# Side-chain swaps in a nanobody against a Clostridiales N-acetyltransferase

The target was an N-acetyltransferase from a Clostridiales bacterium.

Target sequence: MDEVSIEFKGNKSVAFVGDSEIGVCEFNVLDGKWIIVHTEVNSNYRGSGIAKKLLDRVVAEARNKNIKIIPKCEYAIKVMVGKNEYSDVIE

Starting nanobody, numbered sequentially along the chain: QVQLVESGGGLVQAGGSLRLSCAASGYTSGIKIMGWYRQAPGKERELVAGILIRSGYTYYADSVKGRFTISRDNAKNTVYLQMNSLKPEDTAVYYCAAYAKVRTYQWYWGQGTQVTVSS

In silico complex, binder last:
Amino acid sequence: MDEVSIEFKGNKSVAFVGDSEIGVCEFNVLDGKWIIVHTEVNSNYRGSGIAKKLLDRVVAEARNKNIKIIPKCEYAIKVMVGKNEYSDVIE
Amino acid sequence: QVQLVESGGGLVQAGGSLRLSCAASGYTSGIKIMGWYRQAPGKERELVAGILIRSGYTYYADSVKGRFTISRDNAKNTVYLQMNSLKPEDTAVYYCAAYAKVRTYQWYWGQGTQVTVSS
């Protein structure tokens, strides 16, 4: 119903509805790699695929920069570890 | 409104040890990550070590693995960086950092503490 936009901002992707931040996927840069440390979506917007969009925005940026990802938050581990879709970007 | 206060910096000879402490106060219930960064003269600030509060997962820059240990006490609002086998290359201002939600998620930073390792 509400239009959600995803932006990549420094060390994170962020989901917005209007000016309101409603979700985030945060990473730390460590020795040229990205460690995904936190993913969260506002409870009013869960179940809409926004966490996947946030994660995939980070993944897309890492692919474009030829950077490897280490998933360490619960969501990122669940979605990425052991999945062929992400085998090219996981360290 | 998370305040971070570092302590434990100083001058030490190569091969020596220091222990840095970082006490968090204010709205600490939303802290998800704490960590240590450092910045040497003429260089960019770099991550040294971090800890995920919920899982306890710790991570380290390759340059400090095996020498530095990040830990948290049972009171939970203080993290430490035990720095052993110090090298002149470890000379930097060390900053404590916390990733926390007050209204939105953001990083909070201490004022920094100087570590100088003489050869």

All structures and effects on binding described here were computed, not measured in a laboratory.

## Step 1: Leu52→Ile

Judged against the starting nanobody, the Leu52→Ile variant's predicted hold on the target was firmer. In the binder's CDR2 loop, both side chains rested against target Val37 and Lys72, so the contacts alone did not explain the gain. Isoleucine branches closer to the backbone and may have fitted that surface more snugly. This variant became the working design.

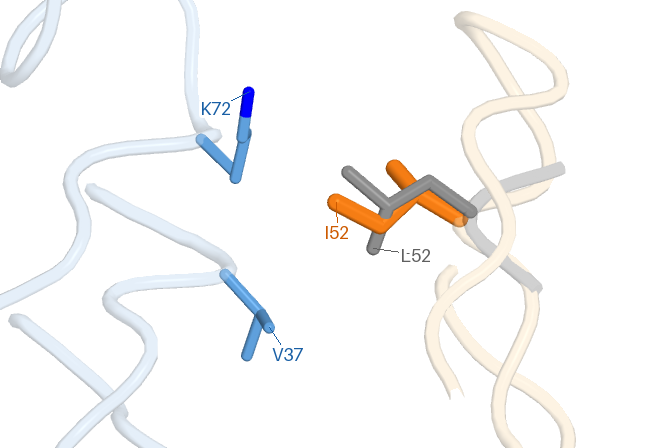
Leu52→Ile beside target Val37 and Lys72, with the old side chain gray, the new one orange and target residues blue. Only one of the repeated predictions is pictured each time, with dashes for its possible hydrogen bonds; the discussion ignores those that don't recur across predictions.

## Step 2: Tyr99→Trp

Taken alone, Tyr99→Trp was predicted to bind far less tightly than the working design, and it was dropped. The CDR3 tyrosine had hydrogen-bonded to target Glu26 while lying against Glu26 and His38. With tryptophan, the binder could not be placed reliably, perhaps because the larger ring lacks tyrosine's hydroxyl and needs more room.

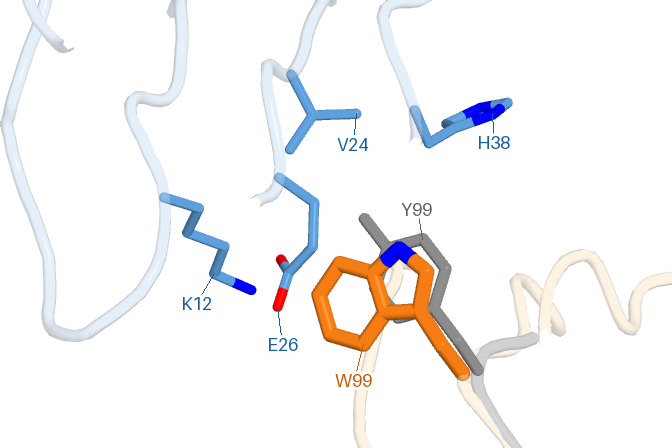
Tyr99→Trp overlaid on the earlier design's pose, with target Lys12, Val24, Glu26 and His38.

## Step 3: Ile33→Val

Ile33→Val in the binder's CDR1 sent predicted binding sharply up, and the swap was kept. Valine, one carbon smaller, preserved the contact with target Val37. Elsewhere, binder Tyr57 reached target Ile77, while target Lys72 gained a backbone hydrogen bond with binder Thr58 and a contact with binder Tyr59. The smaller residue may have let CDR2 settle closer, outweighing the loss of Tyr59's packing against target Asn28 and of a backbone hydrogen bond between binder Tyr105 and target Lys12.

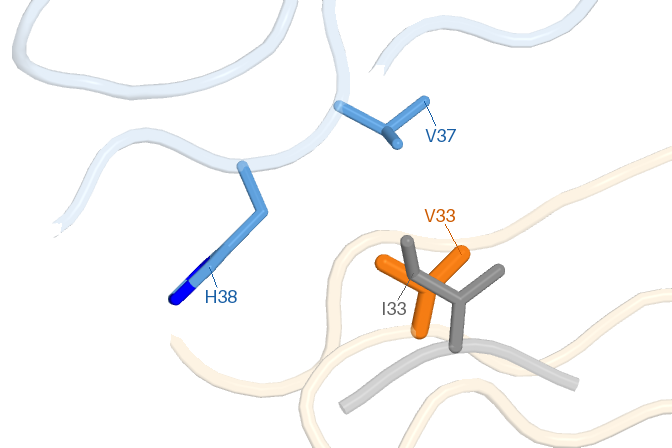
Ile33→Val with target Val37 and His38.

## Step 4: Arg54→Glu and Tyr57→Trp

With Arg54→Glu and Tyr57→Trp in CDR2, the modelled hold was far looser than the working design's, and neither was kept. Arginine's salt bridge to target Glu74 gave way to a close approach of negative charges. Tryptophan still met target Lys72 but lost Ile77, and the backbone hydrogen bond from binder Thr58 vanished. Repulsion and poorer packing could both have contributed.

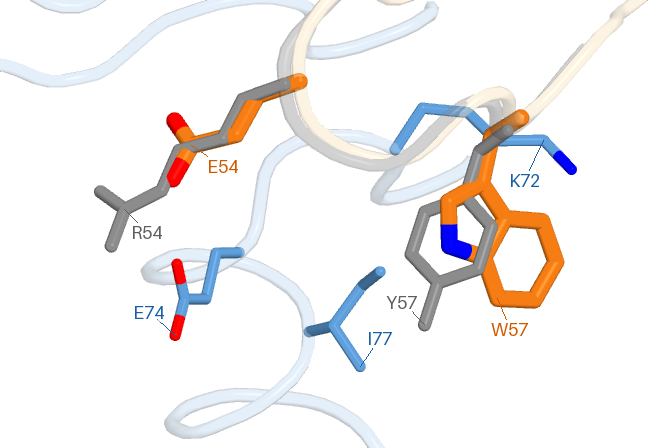
Arg54→Glu and Tyr57→Trp with target Lys72, Glu74 and Ile77.

## Step 5: Val33→Pro and Thr58→Ser

The variant combining Val33→Pro and Thr58→Ser was expected to bind much less tightly and was set aside. Proline still touched target Val37, but serine in CDR2 only grazed target Lys72, without the earlier backbone hydrogen bond. Either proline's constrained backbone or the loss of threonine's methyl group might have shifted the loops.

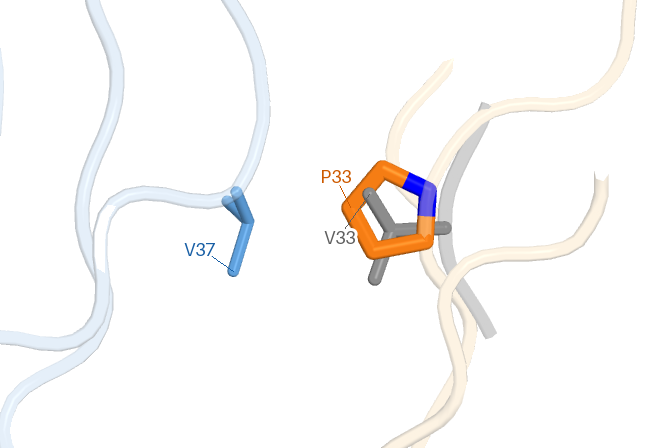
Val33→Pro beside target Val37.

## Step 6: Ser55→Ala and Trp107→Phe

Ser55→Ala and Trp107→Phe on the binder brought predicted binding steeply down, leaving the working design unchanged. Ser55 in CDR2 had merely brushed target Lys72 and Glu74, whereas Trp107 in CDR3 had hydrogen-bonded to target Glu26 and leaned on Asn28. The variant had no dependable bound arrangement. Phenylalanine cannot donate that hydrogen bond, which made it the likelier cause, though the swaps were not separated.

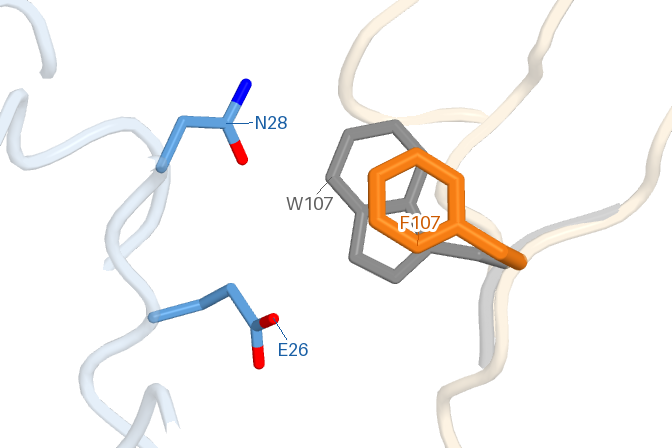
Trp107→Phe overlaid on the earlier design's pose, with target Glu26 and Asn28.

## Step 7: Ile52→Leu and Trp107→Phe

Against the working design, Ile52→Leu with Trp107→Phe gave a much looser computed hold, and the pair was discarded. The old side chains had met target Val37 and Lys72, and Glu26 and Asn28, respectively; the new ones could not be located with confidence. Since leucine had supported a bound pose in the starting nanobody, suspicion again fell on phenylalanine, without proof.

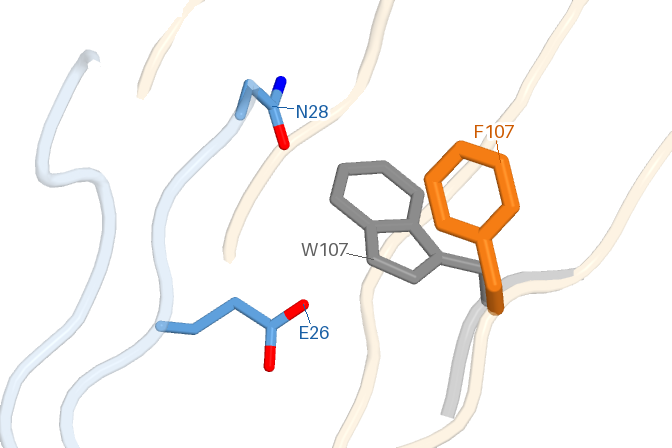
Trp107→Phe superimposed on the earlier design's pose, beside target Glu26 and Asn28.

## Step 8: Ile52→Pro and Tyr105→Met

Taken together, Ile52→Pro and Tyr105→Met were predicted to make binding far weaker and were not retained. Binder Ile52 had covered target Val37 and Lys72, while Tyr105 in CDR3 had lain across target Val24, His38 and Glu40, hydrogen-bonding to His38 and Glu40. No trustworthy pose emerged. Proline may have distorted CDR2, although methionine's share remained unknown.

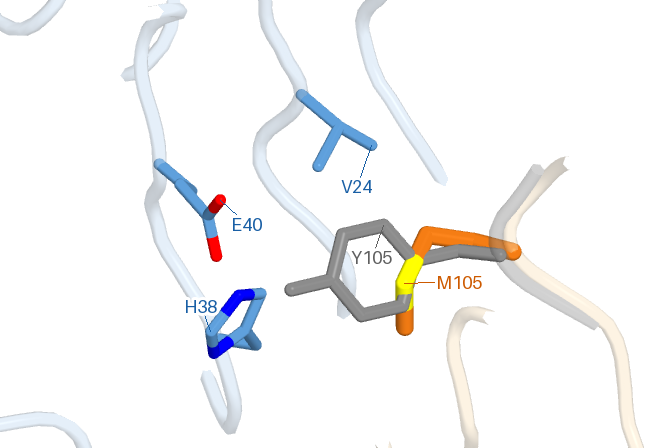
Tyr105→Met overlaid on the earlier design's pose, with target Val24, His38 and Glu40.

## Step 9: Lys101→Arg

Lys101→Arg in the binder's CDR3 left predicted binding essentially flat, so the working design kept lysine. That side chain had scarcely reached target Glu40, whereas arginine formed a salt bridge with it. The cost of stripping water from both charges may have offset their attraction.

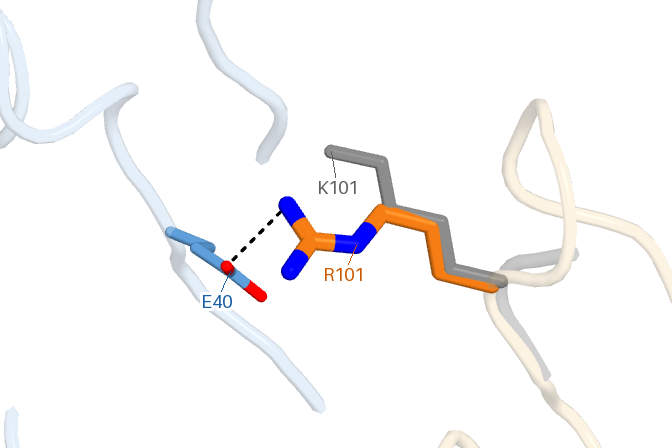
Lys101→Arg beside target Glu40.

## Step 10: Tyr99→Gly

The Tyr99→Gly variant's modelled hold was far looser than the working design's, and tyrosine stayed. Glycine removed both the ring that met target Glu26 and His38 and the hydroxyl suited to bonding with Glu26, and the binder's placement became uncertain. As tryptophan had also fared badly, the site appeared to favor tyrosine's particular size and polarity.

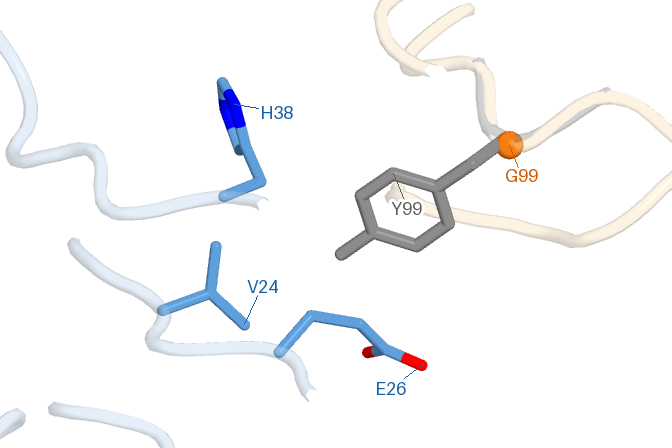
Tyr99→Gly overlaid on the earlier design's pose, with target Val24, Glu26 and His38.

## Step 11: Ser55→Asp and Tyr99→Glu

A binder carrying Ser55→Asp and Tyr99→Glu was expected to bind far less tightly and went no further. No reliable complex was obtained, but the earlier pose put binder position 55 near target Glu74 and position 99 against target Glu26. Either new carboxylate might therefore have been repelled, and the tyrosine ring was gone as well.

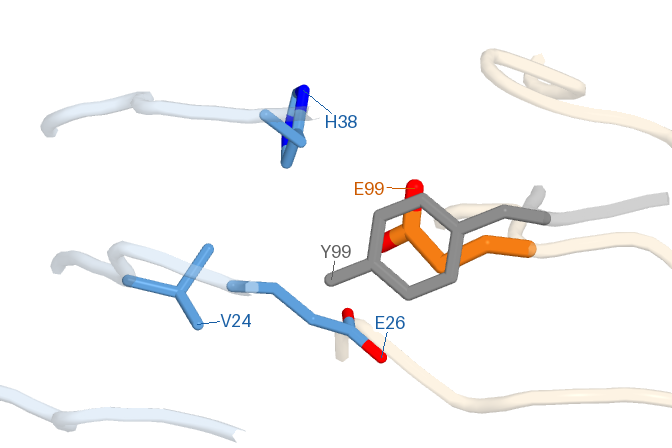
Tyr99→Glu with target Val24, Glu26 and His38.

## Step 12: Lys101→Arg and Tyr105→Leu

Lys101→Arg and Tyr105→Leu moved predicted binding up, and both entered the working design. Arginine again bridged to target Glu40, while leucine only skimmed target Val24, His38 and Glu40, giving up tyrosine's hydrogen bonds. Because arginine alone had made no clear difference, the gain pointed to leucine, at least in arginine's company. The contacts did not explain it, though a smaller neighbor may have left the salt bridge more room.

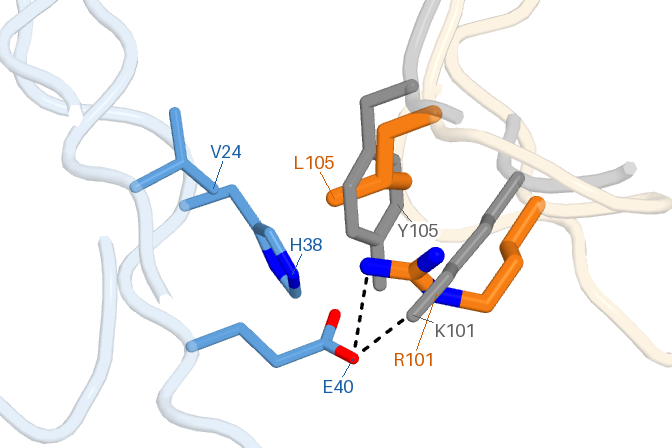
Lys101→Arg and Tyr105→Leu with target Val24, His38 and Glu40.

## Step 13: Arg103→Gly

Judged against the new working design, the Arg103→Gly variant's computed hold was neither firmer nor looser, and it was not adopted. Neither residue at this CDR3 position made lasting contact with the target, which probably explained why a long, charged side chain was dispensable.

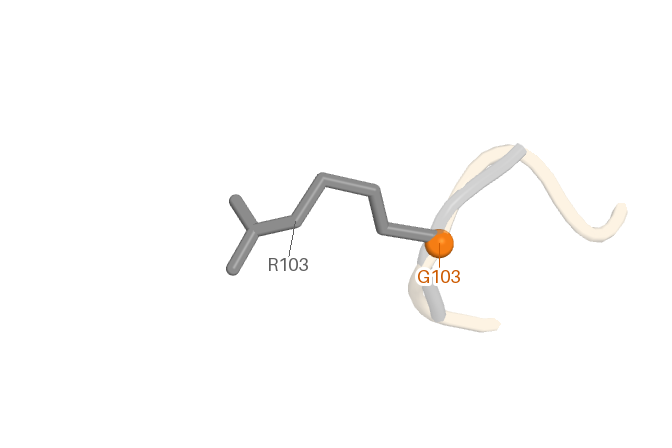
Arg103→Gly, with no target residue near enough to be drawn.

## Step 14: Tyr57→Leu

On its own, Tyr57→Leu was predicted to bind less tightly, so tyrosine remained. Its ring had rested on target Lys72 and Ile77, which leucine hardly reached. Binder Ser55 also lost contact with target Glu74, while binder Tyr59 gained contact with target Leu30. A broad, flat ring seemed better able to span the hydrocarbon stem of Lys72 and the nearby Ile77.

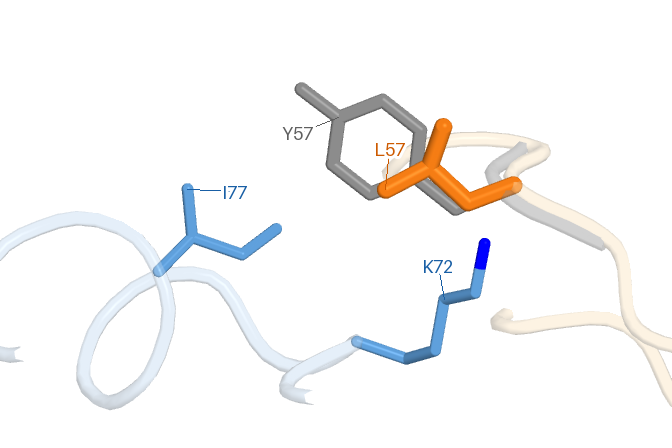
Tyr57→Leu with target Lys72 and Ile77.

## Step 15: Thr104→Arg

Thr104→Arg in the binder's CDR3 kept modelled binding level and was not carried forward. Neither side chain engaged the target steadily, so the added charge apparently found no partner. The contact between binder Ser55 and target Glu74 disappeared without evident cost.

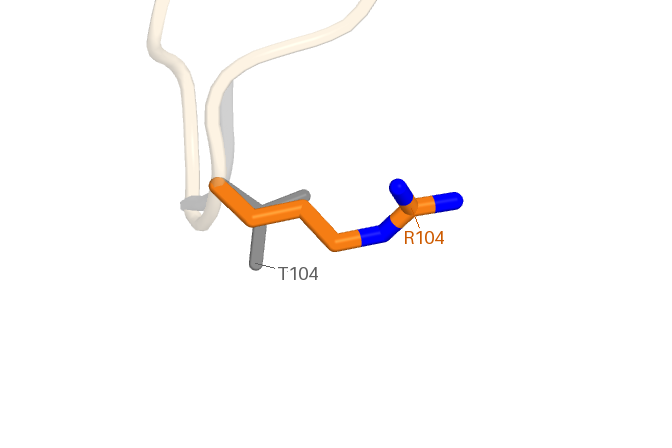
Thr104→Arg, with no target residue close enough to show.

## Step 16: Lys32→Leu and Arg54→Lys

With Lys32→Leu and Arg54→Lys, the predicted hold was about as firm as before, and the working design stood. In CDR1, leucine lay against target His38 as lysine had, suggesting that this contact relied on hydrocarbon more than charge. Binder Lys54 preserved the salt bridge to target Glu74, although positions 54 and 55 no longer fitted closely against that residue.

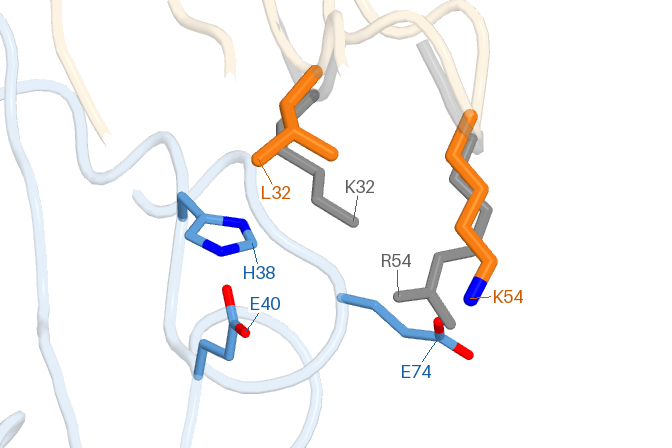
Lys32→Leu and Arg54→Lys with target His38, Glu40 and Glu74.

## Step 17: Lys32→Leu and Thr104→Arg

The variant pairing Lys32→Leu with Thr104→Arg was expected to bind about as tightly as the working design and did not replace it. Leucine again maintained the contact with target His38, and binder position 104 still had no steady partner. Both positions appeared tolerant of a change in charge.

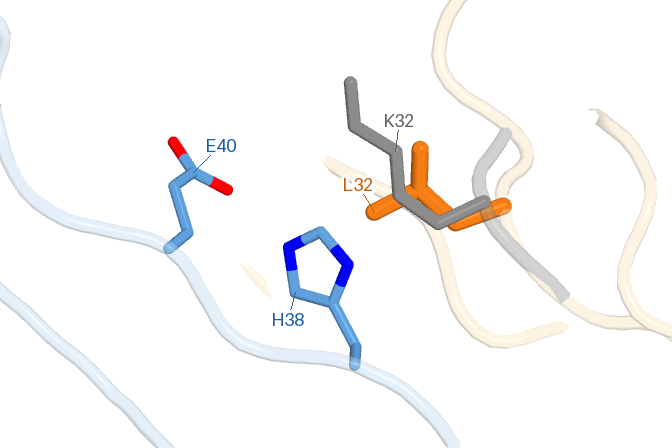
Lys32→Leu with target His38 and Glu40.

## Step 18: Arg54→Lys

Arg54→Lys alone on the binder left computed binding roughly flat, and arginine was retained. Both side chains nestled against target Glu74 and formed a salt bridge with it. A positive charge seemed to matter more here than the group that carried it.

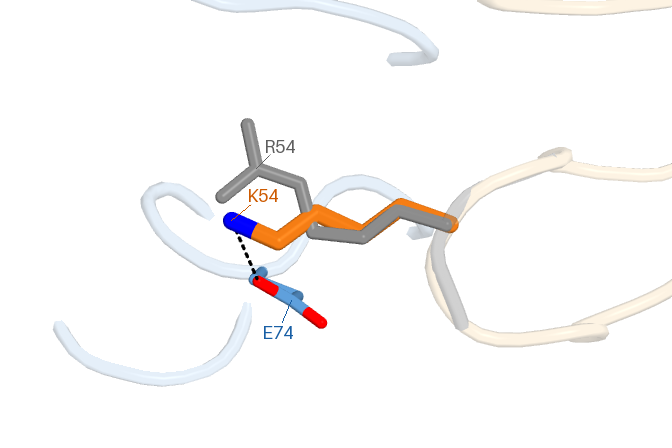
Arg54→Lys beside target Glu74.

## Step 19: Val33→Leu

Compared with the working design, the Val33→Leu variant's predicted hold was looser, and valine stayed. Leucine still met target Val37, but binder Ile52 lost contact with target Lys72, and binder Ser55 with target Glu74. As with the original isoleucine, extra bulk at position 33 may have held CDR2 away from the target.

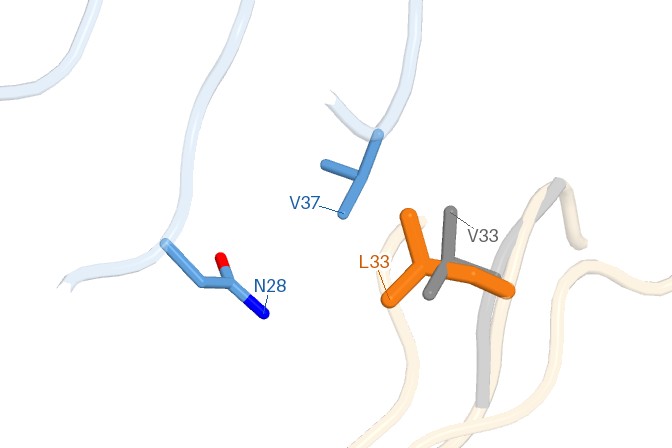
Val33→Leu with target Asn28 and Val37.

## The resulting design and what the target asked of it

The best design carried Ile33→Val, Leu52→Ile, Lys101→Arg and Tyr105→Leu. It was predicted to bind far better than the starting nanobody, through a confidently modelled interface.

Final sequence: QVQLVESGGGLVQAGGSLRLSCAASGYTSGIKVMGWYRQAPGKERELVAGIIIRSGYTYYADSVKGRFTISRDNAKNTVYLQMNSLKPEDTAVYYCAAYARVRTLQWYWGQGTQVTVSS

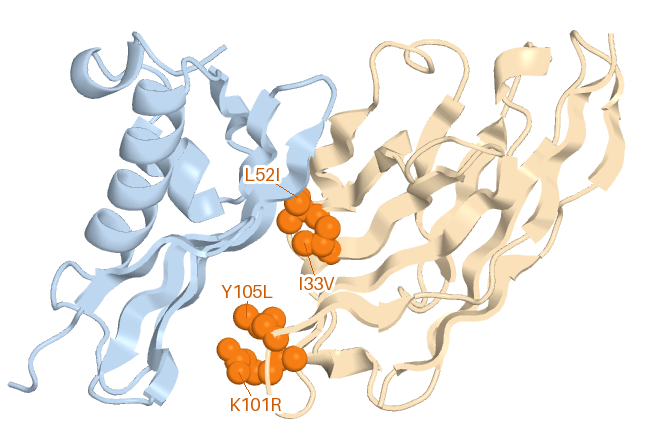
The whole final complex, with the target pale blue, the binder pale orange and side chains that differ from the start as orange spheres.

On the target's strands, the predictions favored aromatic side chains able to donate hydrogen bonds to target Glu26: binder Tyr99 above all, and probably Trp107, which was changed only in paired swaps. Against target Val37 they favored compact, β-branched residues, valine at binder position 33 and isoleucine at 52. Tyrosine at binder position 57 suited target Lys72 and Ile77, and either arginine or lysine at 54 suited target Glu74. Near target Glu40, leucine at binder position 105 was preferred to tyrosine when Arg101 was present.

Binder Leu47, Tyr59 and Asp62 also lined the interface but were never varied, while positions 32, 103 and 104 tolerated the swaps tried. The predictions argued against tryptophan or glycine at binder position 99, extra bulk at 33 and leucine at 57. Less certainly, since the evidence came from paired swaps, they disfavored proline at 33 or 52 and acidic side chains facing target Glu26 or Glu74.